Interviewer: The target is a PepSY domain-containing protein from a Candidatus Bathyarchaeota archaeon.

Its sequence is MSVPYGRYEEAYKAIHSALSNISAPPPGKKVTKLEFSWNVDGSVHTIKFYEGTELLFTLTFDWNVDGTLKNVVRS

The starting minibinder is SNHEFAKIEKSLILHIILAYIIKETLEGGGVEERKYMERIKRQLKKNLKKVNENLDYVIKNGASEILILAGKMAKEVTEEAIKVVEKKLQ

Backbone model:
Amino acid sequence: MSVPYGRYEEAYKAIHSALSNISAPPPGKKVTKLEFSWNVDGSVHTIKFYEGTELLFTLTFDWNVDGTLKNVVRS
Amino acid sequence: SNHEFAKIEKSLILHIILAYIIKETLEGGGVEERKYMERIKRQLKKNLKKVNENLDYVIKNGASEILILAGKMAKEVTEEAIKVVEKKLQ
Repeated sequence: MSVPYGRYEEAYKAIHSALSNISAPPPGKKVTKLEFSWNVDGSVHTIKFYEGTELLFTLTFDWNVDGTLKNVVRS
Repeated sequence: SNHEFAKIEKSLILHIILAYIIKETLEGGGVEERKYMERIKRQLKKNLKKVNENLDYVIKNGASEILILAGKMAKEVTEEAIKVVEKKLQ
């Protein structure tokens, strides 16, 4: 994803910062595997991030009834 | 309204996060999720439909350039993720 010039650069930086805050591995760790789990309705429930066999962190997705994302929690 | 735009903004950012993670994981080649590819594709297509609806809404209702950009970015990343999944299914 390229960085847009001008006004769009600010929006890109904000989105990139949100990505880094929610999905960055702990210091000194590297993600080598993802594992998905699914809600009954077929939506993504969790994504688990691993280094080898070590679980680093989990993202848990919460969905609105209308099918849009409501929240994500890192644990 | 500002309340509606704030909710849409949060949702668009979360859709970008999910689509980006899926795209980067599948492009990386080292993650074993092939048995779920059809399910991932269905999720992304549902997401794209909702992102397009929200993008149309915010454009028609005069949202800020930044919110419209977020919607366009969500659309592009989701479309890219779908293309990556479709390539893996070939």

All structures and binding effects here come from computed models of the complex, not from measurements.

In which direction does tyrosine in place of the binder's Leu18 push binding?

Designer: Downward, by prediction. Leu18 sits against the target's Phe61, Trp63 and Leu69, and the tyrosine variant has no reliable placement. That hydrophobic patch probably cannot take a larger ring with a polar tip. The parent sequence, meaning the best design so far, stays as it is.

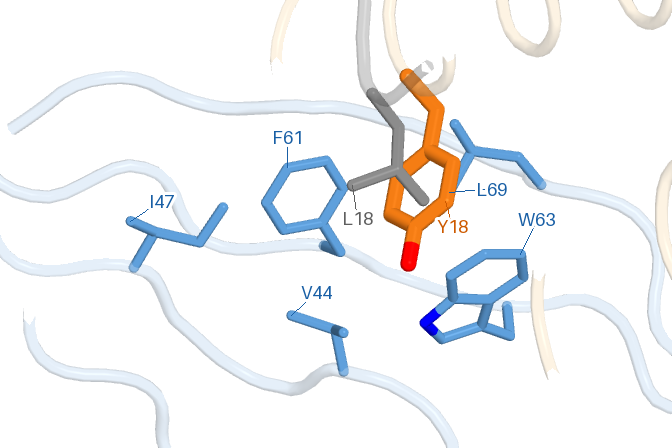
Tyrosine (orange) in place of Leu18 (gray), with the target's Phe61, Trp63 and Leu69 among the residues in blue. Dashes in these pictures mark polar contacts in a single prediction; some don't hold up in repeat predictions, and the text doesn't count them.

Interviewer: True or false: with alanine in place of Ser11, the binder no longer binds as well as the parent sequence.

Designer: False; it is predicted to bind about as well. Ser11 hydrogen-bonds to the backbone of the target's Leu69, whereas alanine only grazes that residue and Thr68. The bond seems dispensable, though a new contact between binder Glu65 and target Tyr8 may compensate. A tie is not carried forward.

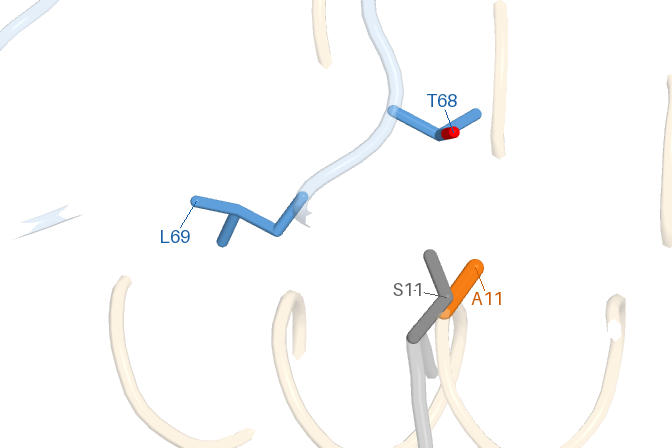
Alanine in place of Ser11, beside the target's Thr68 and Leu69.

Interviewer: What verdict would you give tryptophan in place of both Val31 and Met73 in the binder?

Designer: Neutral; predicted binding is flat. Position 31, in a loop, trades the target's Leu34 for Lys33, while position 73, in the third helix, stays against the target's Tyr12 and Ile15. The added bulk brings no net benefit, so neither substitution is kept.

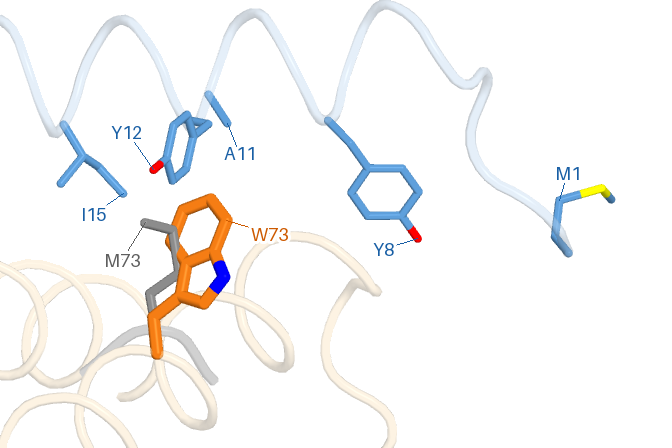
Tryptophan in place of Met73, near the target's Tyr8, Tyr12 and Ile15.

Interviewer: How does glutamate in place of the binder's Leu14 affect the bound state?

Designer: The modelled bound state is destabilised. Leu14 lies along the target from Leu69 to Val72, and with glutamate the binder's position becomes uncertain. The likely cost is burying a charge where a nonpolar side chain fits. Leucine stays.

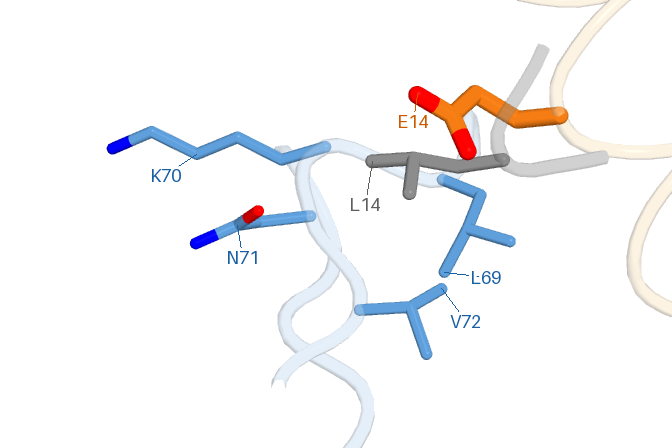
Glutamate in place of Leu14, alongside the target's Leu69, Lys70, Asn71 and Val72.

Interviewer: Which way does methionine in place of the binder's Asn54 move binding?

Designer: Sharply upward, in the prediction. Asn54, in the second helix, hardly reaches the target's Thr68, while methionine rests against it, plausibly because a longer, nonpolar chain can cover the threonine's methyl group. Binder Tyr36 also gains a hydrogen bond to the backbone of target Phe36. This variant becomes the parent sequence.

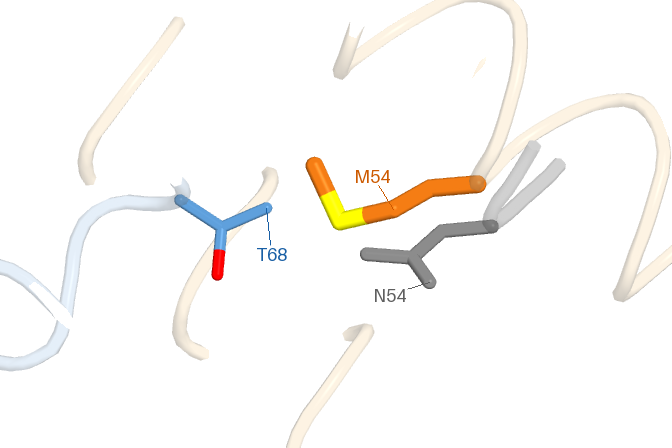
Methionine in place of Asn54, next to the target's Thr68.

Interviewer: True or false: methionine in place of the binder's Ser11 weakens binding.

Designer: False; computed binding is about the same. Methionine exchanges the hydrogen bond to the target's Leu69 for contact with its Thr68, and binder Tyr36 loses its hydrogen bond. Gains and losses may cancel, and serine remains.

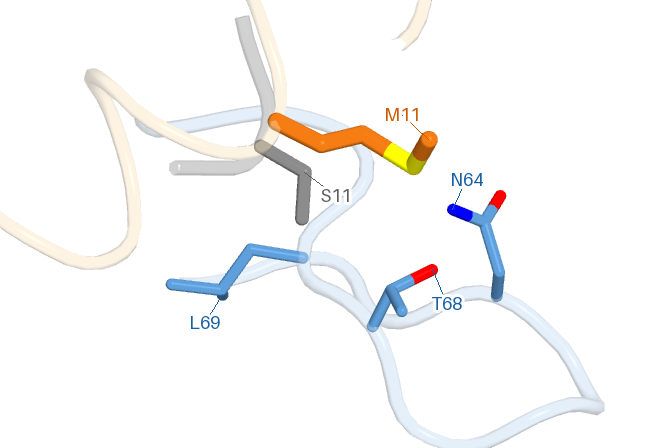
Methionine in place of Ser11, with the target's Asn64, Thr68 and Leu69.

Interviewer: And your verdict on asparagine in place of that same Ser11?

Designer: Strongly unfavourable; predicted binding falls a long way, so it is dropped. Asparagine hydrogen-bonds to the target's Asn64 instead of its Leu69, and binder Lys10 gains a bond to the backbone of target Lys70. Alanine and methionine give up the serine's bond harmlessly, so that loss is not enough to explain the fall, and the new contacts offer no clear reason.

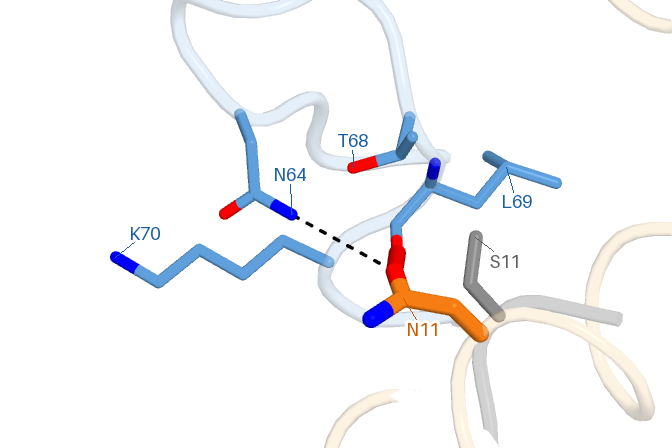
Asparagine in place of Ser11, near the target's Asn64, Leu69 and Lys70.

Interviewer: How would you characterise the impact of phenylalanine in place of the binder's Leu14?

Designer: The modelled bound state is essentially unaltered. The ring covers the same target stretch, Leu69 to Val72. Taken with the glutamate variant, this suggests that nonpolar character matters more here than exact shape. The parent sequence keeps leucine.

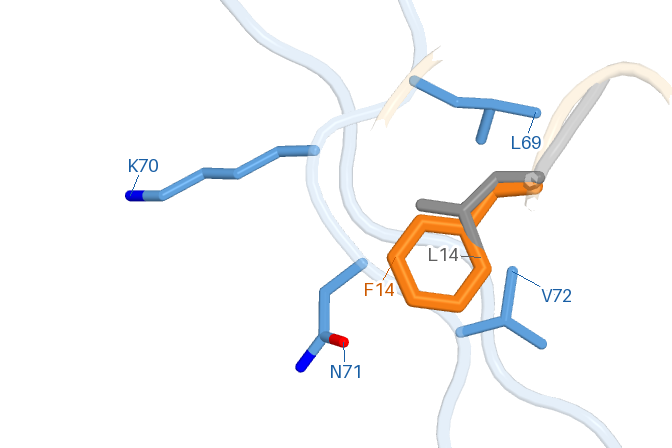
Phenylalanine in place of Leu14, along the target's Leu69 to Val72.

Interviewer: Where does valine in place of the binder's Ile21 push binding?

Designer: Nowhere; predicted binding stays put. Isoleucine meets the target's Ser23 and Phe49, and the shorter valine retains only Phe49. Binder Tyr36 also loses its hydrogen bond. Neither lost contact appears essential, but with no gain, isoleucine stays.

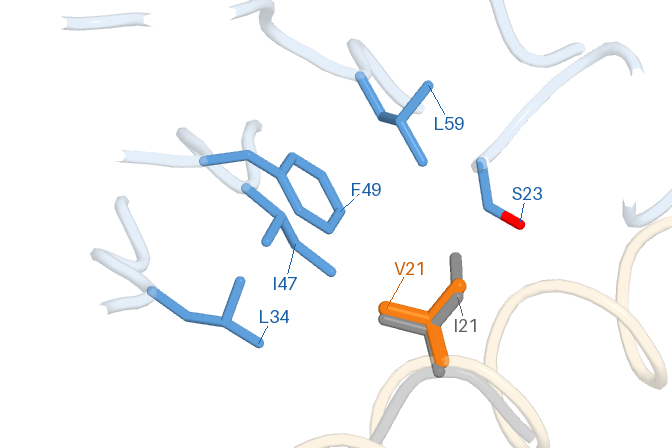
Valine in place of Ile21, with the target's Ser23, Leu34 and Phe49.

Interviewer: True or false: with isoleucine in place of Arg39 and leucine in place of Ile66, the binder falls short of the parent sequence.

Designer: True, it is predicted to bind less well. Position 39 still touches the target's Trp38, while position 66 loses a faint contact with the target's Ala11. Binder Gln43 gains a hydrogen bond to the backbone of target Ser43, and binder Tyr36 loses its own. The blame cannot be assigned to either substitution, and both are dropped.

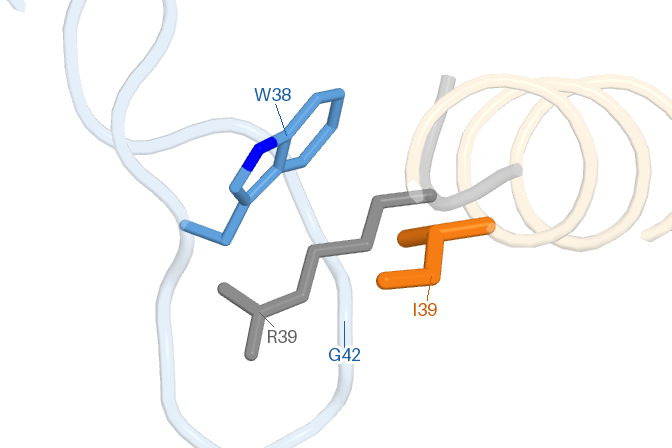
Isoleucine in place of Arg39, beside the target's Trp38 and Gly42.

Interviewer: How do you judge arginine in place of the binder's Lys10?

Designer: Neutral; computed binding is level. In this parent sequence, lysine only brushes the target's Lys70 and Asn71. Arginine hydrogen-bonds to the backbone of the former and to the latter, while the bond from binder Tyr36 disappears. Such bonds compete with water and may add little. Lysine is retained.

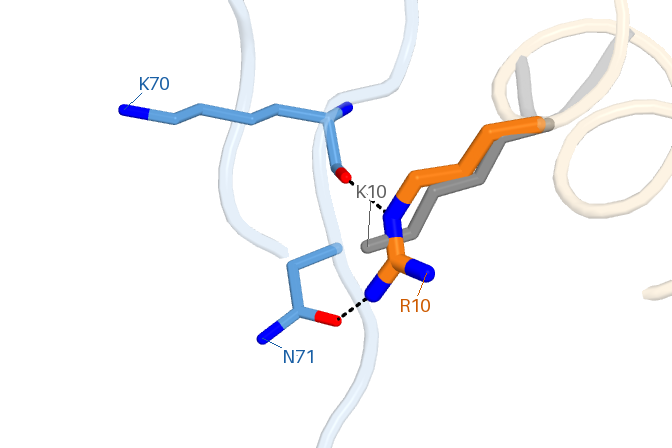
Arginine in place of Lys10, by the target's Lys70 and Asn71.

Interviewer: What does arginine in place of the binder's Lys46 do to the bound state?

Designer: It is predicted to stabilise it. Lysine has no lasting contact with the target, whereas arginine just reaches the target's Asp41, Gly42 and Ser43. Its broad, charged tip may suit that acidic turn, although such light contacts make the explanation tentative. Arg46 joins the parent sequence.

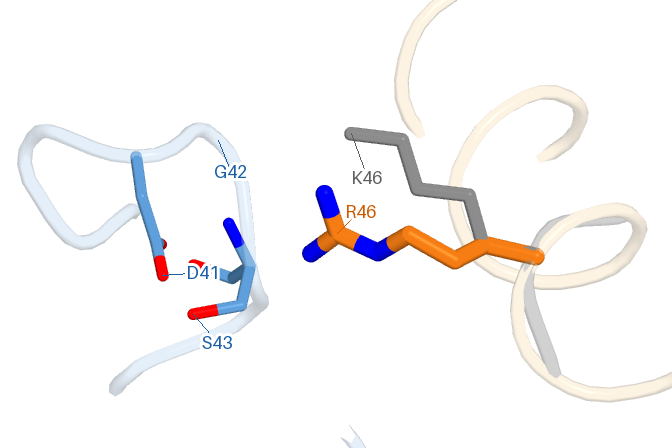
Arginine in place of Lys46, near the target's Asp41, Gly42 and Ser43.

Interviewer: In which direction does binding go with leucine in place of Tyr20 and methionine in place of Asn47 in the binder?

Designer: Neither way; it holds steady in the prediction. Leucine preserves the contact with target Leu19, while methionine engages target Trp63 less than asparagine does. Binder Ile21 and Met73 pick up the target's Leu19 and Tyr8, respectively. The effects could offset each other, and the pair is not kept.

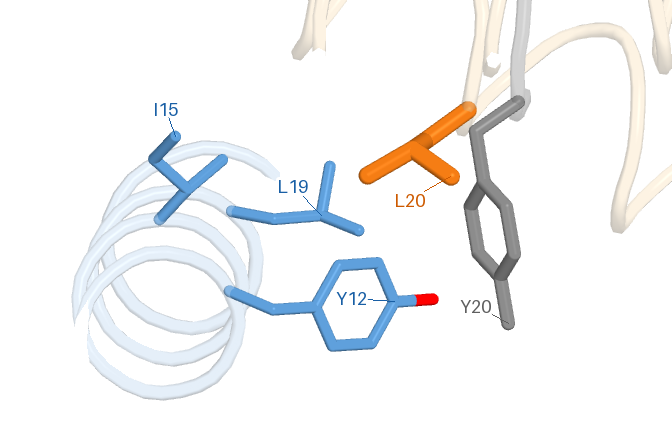
Leucine in place of Tyr20, with the target's Tyr12, Ile15 and Leu19.

Interviewer: True or false: with valine in place of Arg39, the binder holds the target less well.

Designer: True, and by a large predicted margin. Valine still touches the target's Trp38, and binder Leu18 even gains target Val44, so the contacts alone don't account for it. Valine lacks arginine's reach and charge, and its branching near the backbone suits a helix poorly. Any of these could matter. Arginine stays.

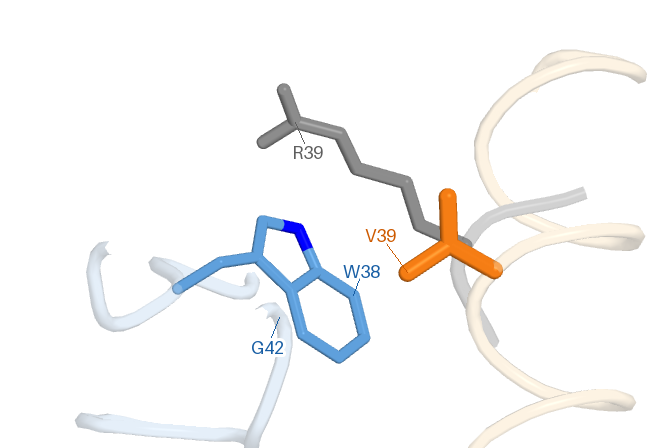
Valine in place of Arg39, next to the target's Trp38 and Gly42.

Interviewer: What is the verdict on lysine in place of the binder's Arg39?

Designer: Neutral; expected binding is unchanged, and so is the parent sequence. Lysine lies against the target's Trp38 as arginine does, and binder Ile66 gains contact with target Glu10. A long, positively charged chain can interact favourably with an aromatic ring, which may be why lysine serves where valine does not.

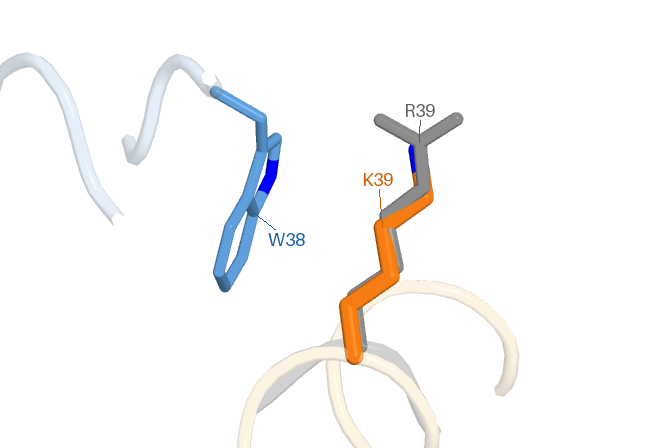
Lysine in place of Arg39, beside the target's Trp38.

Interviewer: How would you describe the bound state with alanine in place of the binder's Ile40?

Designer: Destabilised, according to the model. Isoleucine nestles against the target's Phe36 and Trp38, while alanine scarcely reaches Trp38. Binder Leu18 gains target Val44, but that apparently cannot make up for uncovering the aromatic surface. Isoleucine is retained.

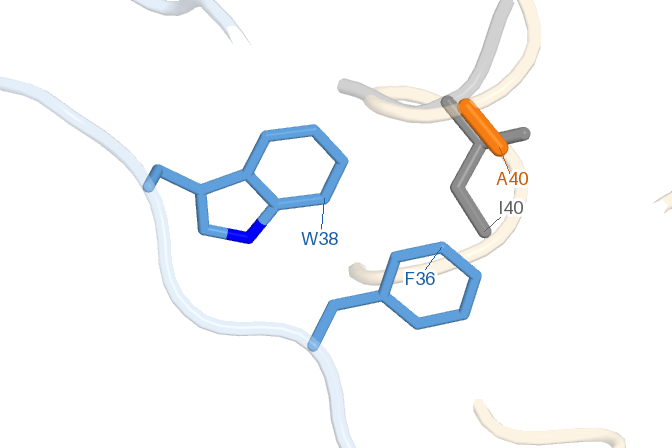
Alanine in place of Ile40, near the target's Phe36 and Trp38.

Interviewer: Which way does binding move when the binder has phenylalanine in place of Tyr36 and glutamate in place of Arg39?

Designer: Downward, as computed. Either ring at position 36 touches the target's Phe36. Glutamate keeps the contact with target Trp38 and adds a hydrogen bond to it, and binder Gln43 now meets that tryptophan too. A cost from reversing the charge would fit the other variants at position 39, but the lost tyrosine hydroxyl could also contribute. Neither substitution is kept.

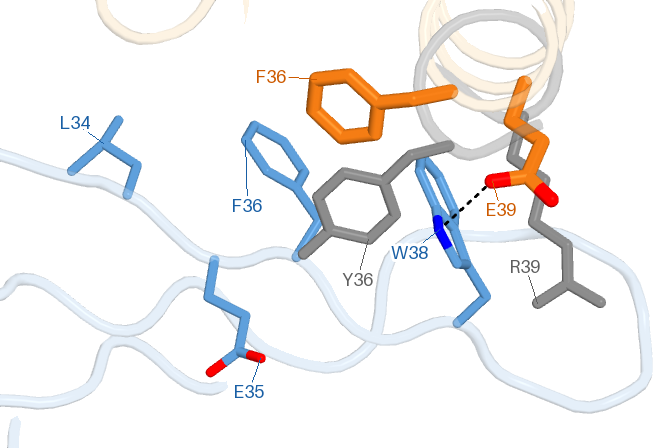
Phenylalanine in place of Tyr36 and glutamate in place of Arg39, with the target's Phe36 and Trp38.

Interviewer: True or false: with isoleucine in place of Gly30 and phenylalanine in place of Ala70, the binder loses ground.

Designer: False; it is now predicted to bind better. Neither original residue has a consistent contact with the target. Ile30 reaches from the loop to the target's Thr32 and Leu34, and Phe70 settles on Ala11 and Ile15 of the target's helix. Binder Ile13 and Leu69 also gain target Ile15 and Ala11, respectively. Burying more nonpolar surface probably helps, though neither substitution can be credited alone. Both enter the parent sequence.

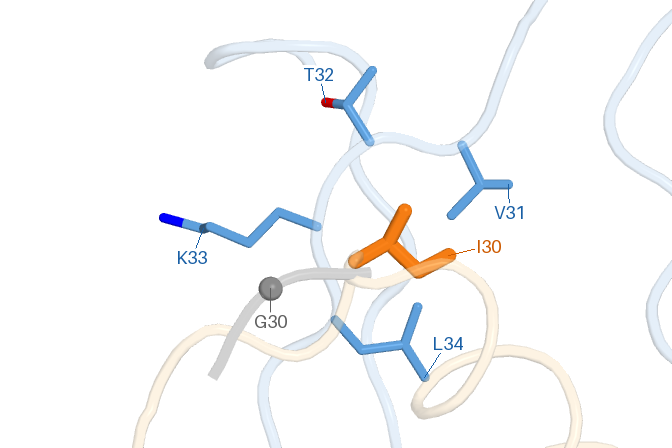
Isoleucine in place of Gly30, with the old binder laid onto the new pose, near the target's Thr32, Lys33 and Leu34.

Interviewer: What verdict would you give tyrosine in place of the binder's Ile16?

Designer: Favourable; predicted binding goes up. Tyrosine keeps isoleucine's contact with the target's Ile15 and extends to its His16, both touching it and hydrogen-bonding to it. A ring with a hydroxyl seems suited to this mixed nonpolar and polar spot. Binder His15, Tyr20 and Phe70 also gain the target's Thr68, His16 and Ala14, respectively. The substitution is kept.

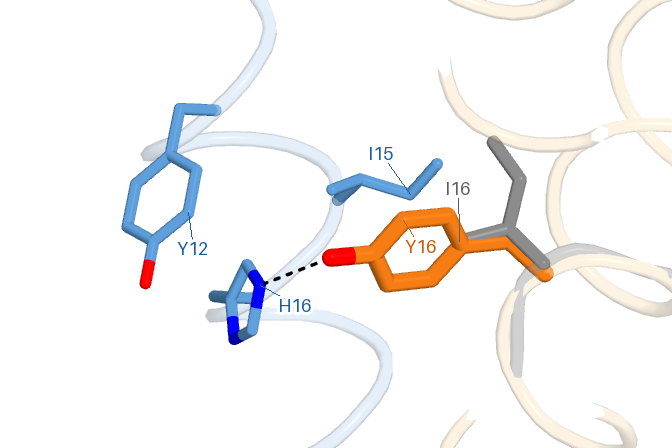
Tyrosine in place of Ile16, beside the target's Tyr12, Ile15 and His16.

Interviewer: Which design comes out best overall?

Designer: The one carrying Tyr16, Ile30, Arg46, Met54 and Phe70. It is predicted to bind far better than the start, and its interface is modelled with confidence.

Its sequence is SNHEFAKIEKSLILHYILAYIIKETLEGGIVEERKYMERIKRQLKRNLKKVNEMLDYVIKNGASEILILFGKMAKEVTEEAIKVVEKKLQ

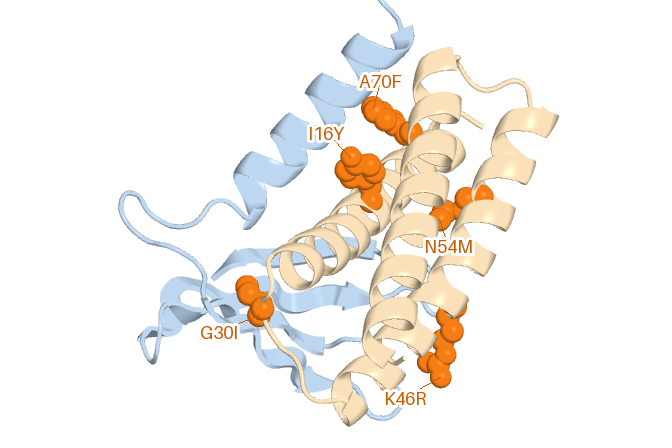
The whole final complex, with the target pale blue, the binder pale orange and the side chains that differ from the start as orange spheres.

Interviewer: What does this target want from a binder?

Designer: The predictions favour a nonpolar core on the binder's first helix: leucine at 18 against the target's Phe61, Trp63 and Leu69, and leucine or phenylalanine at 14. Tyrosine at 16 extends that helix's reach to the target's His16.

On the second helix, they favour isoleucine at 40 and a long, positive side chain at 39, both against the target's Trp38. They also favour arginine at 46, which in the final model hydrogen-bonds to the backbone of target Asp41, and methionine at 54 over target Thr68, the largest single predicted gain. Isoleucine at 30 and phenylalanine at 70 help as a pair.

They argue against glutamate at 14, tyrosine at 18 and alanine at 40, and most strongly against asparagine at 11 and valine at 39. Extra bulk or another hydrogen bond is not enough in itself: the predicted gains come with side chains that reach additional target surface while the nonpolar core stays intact.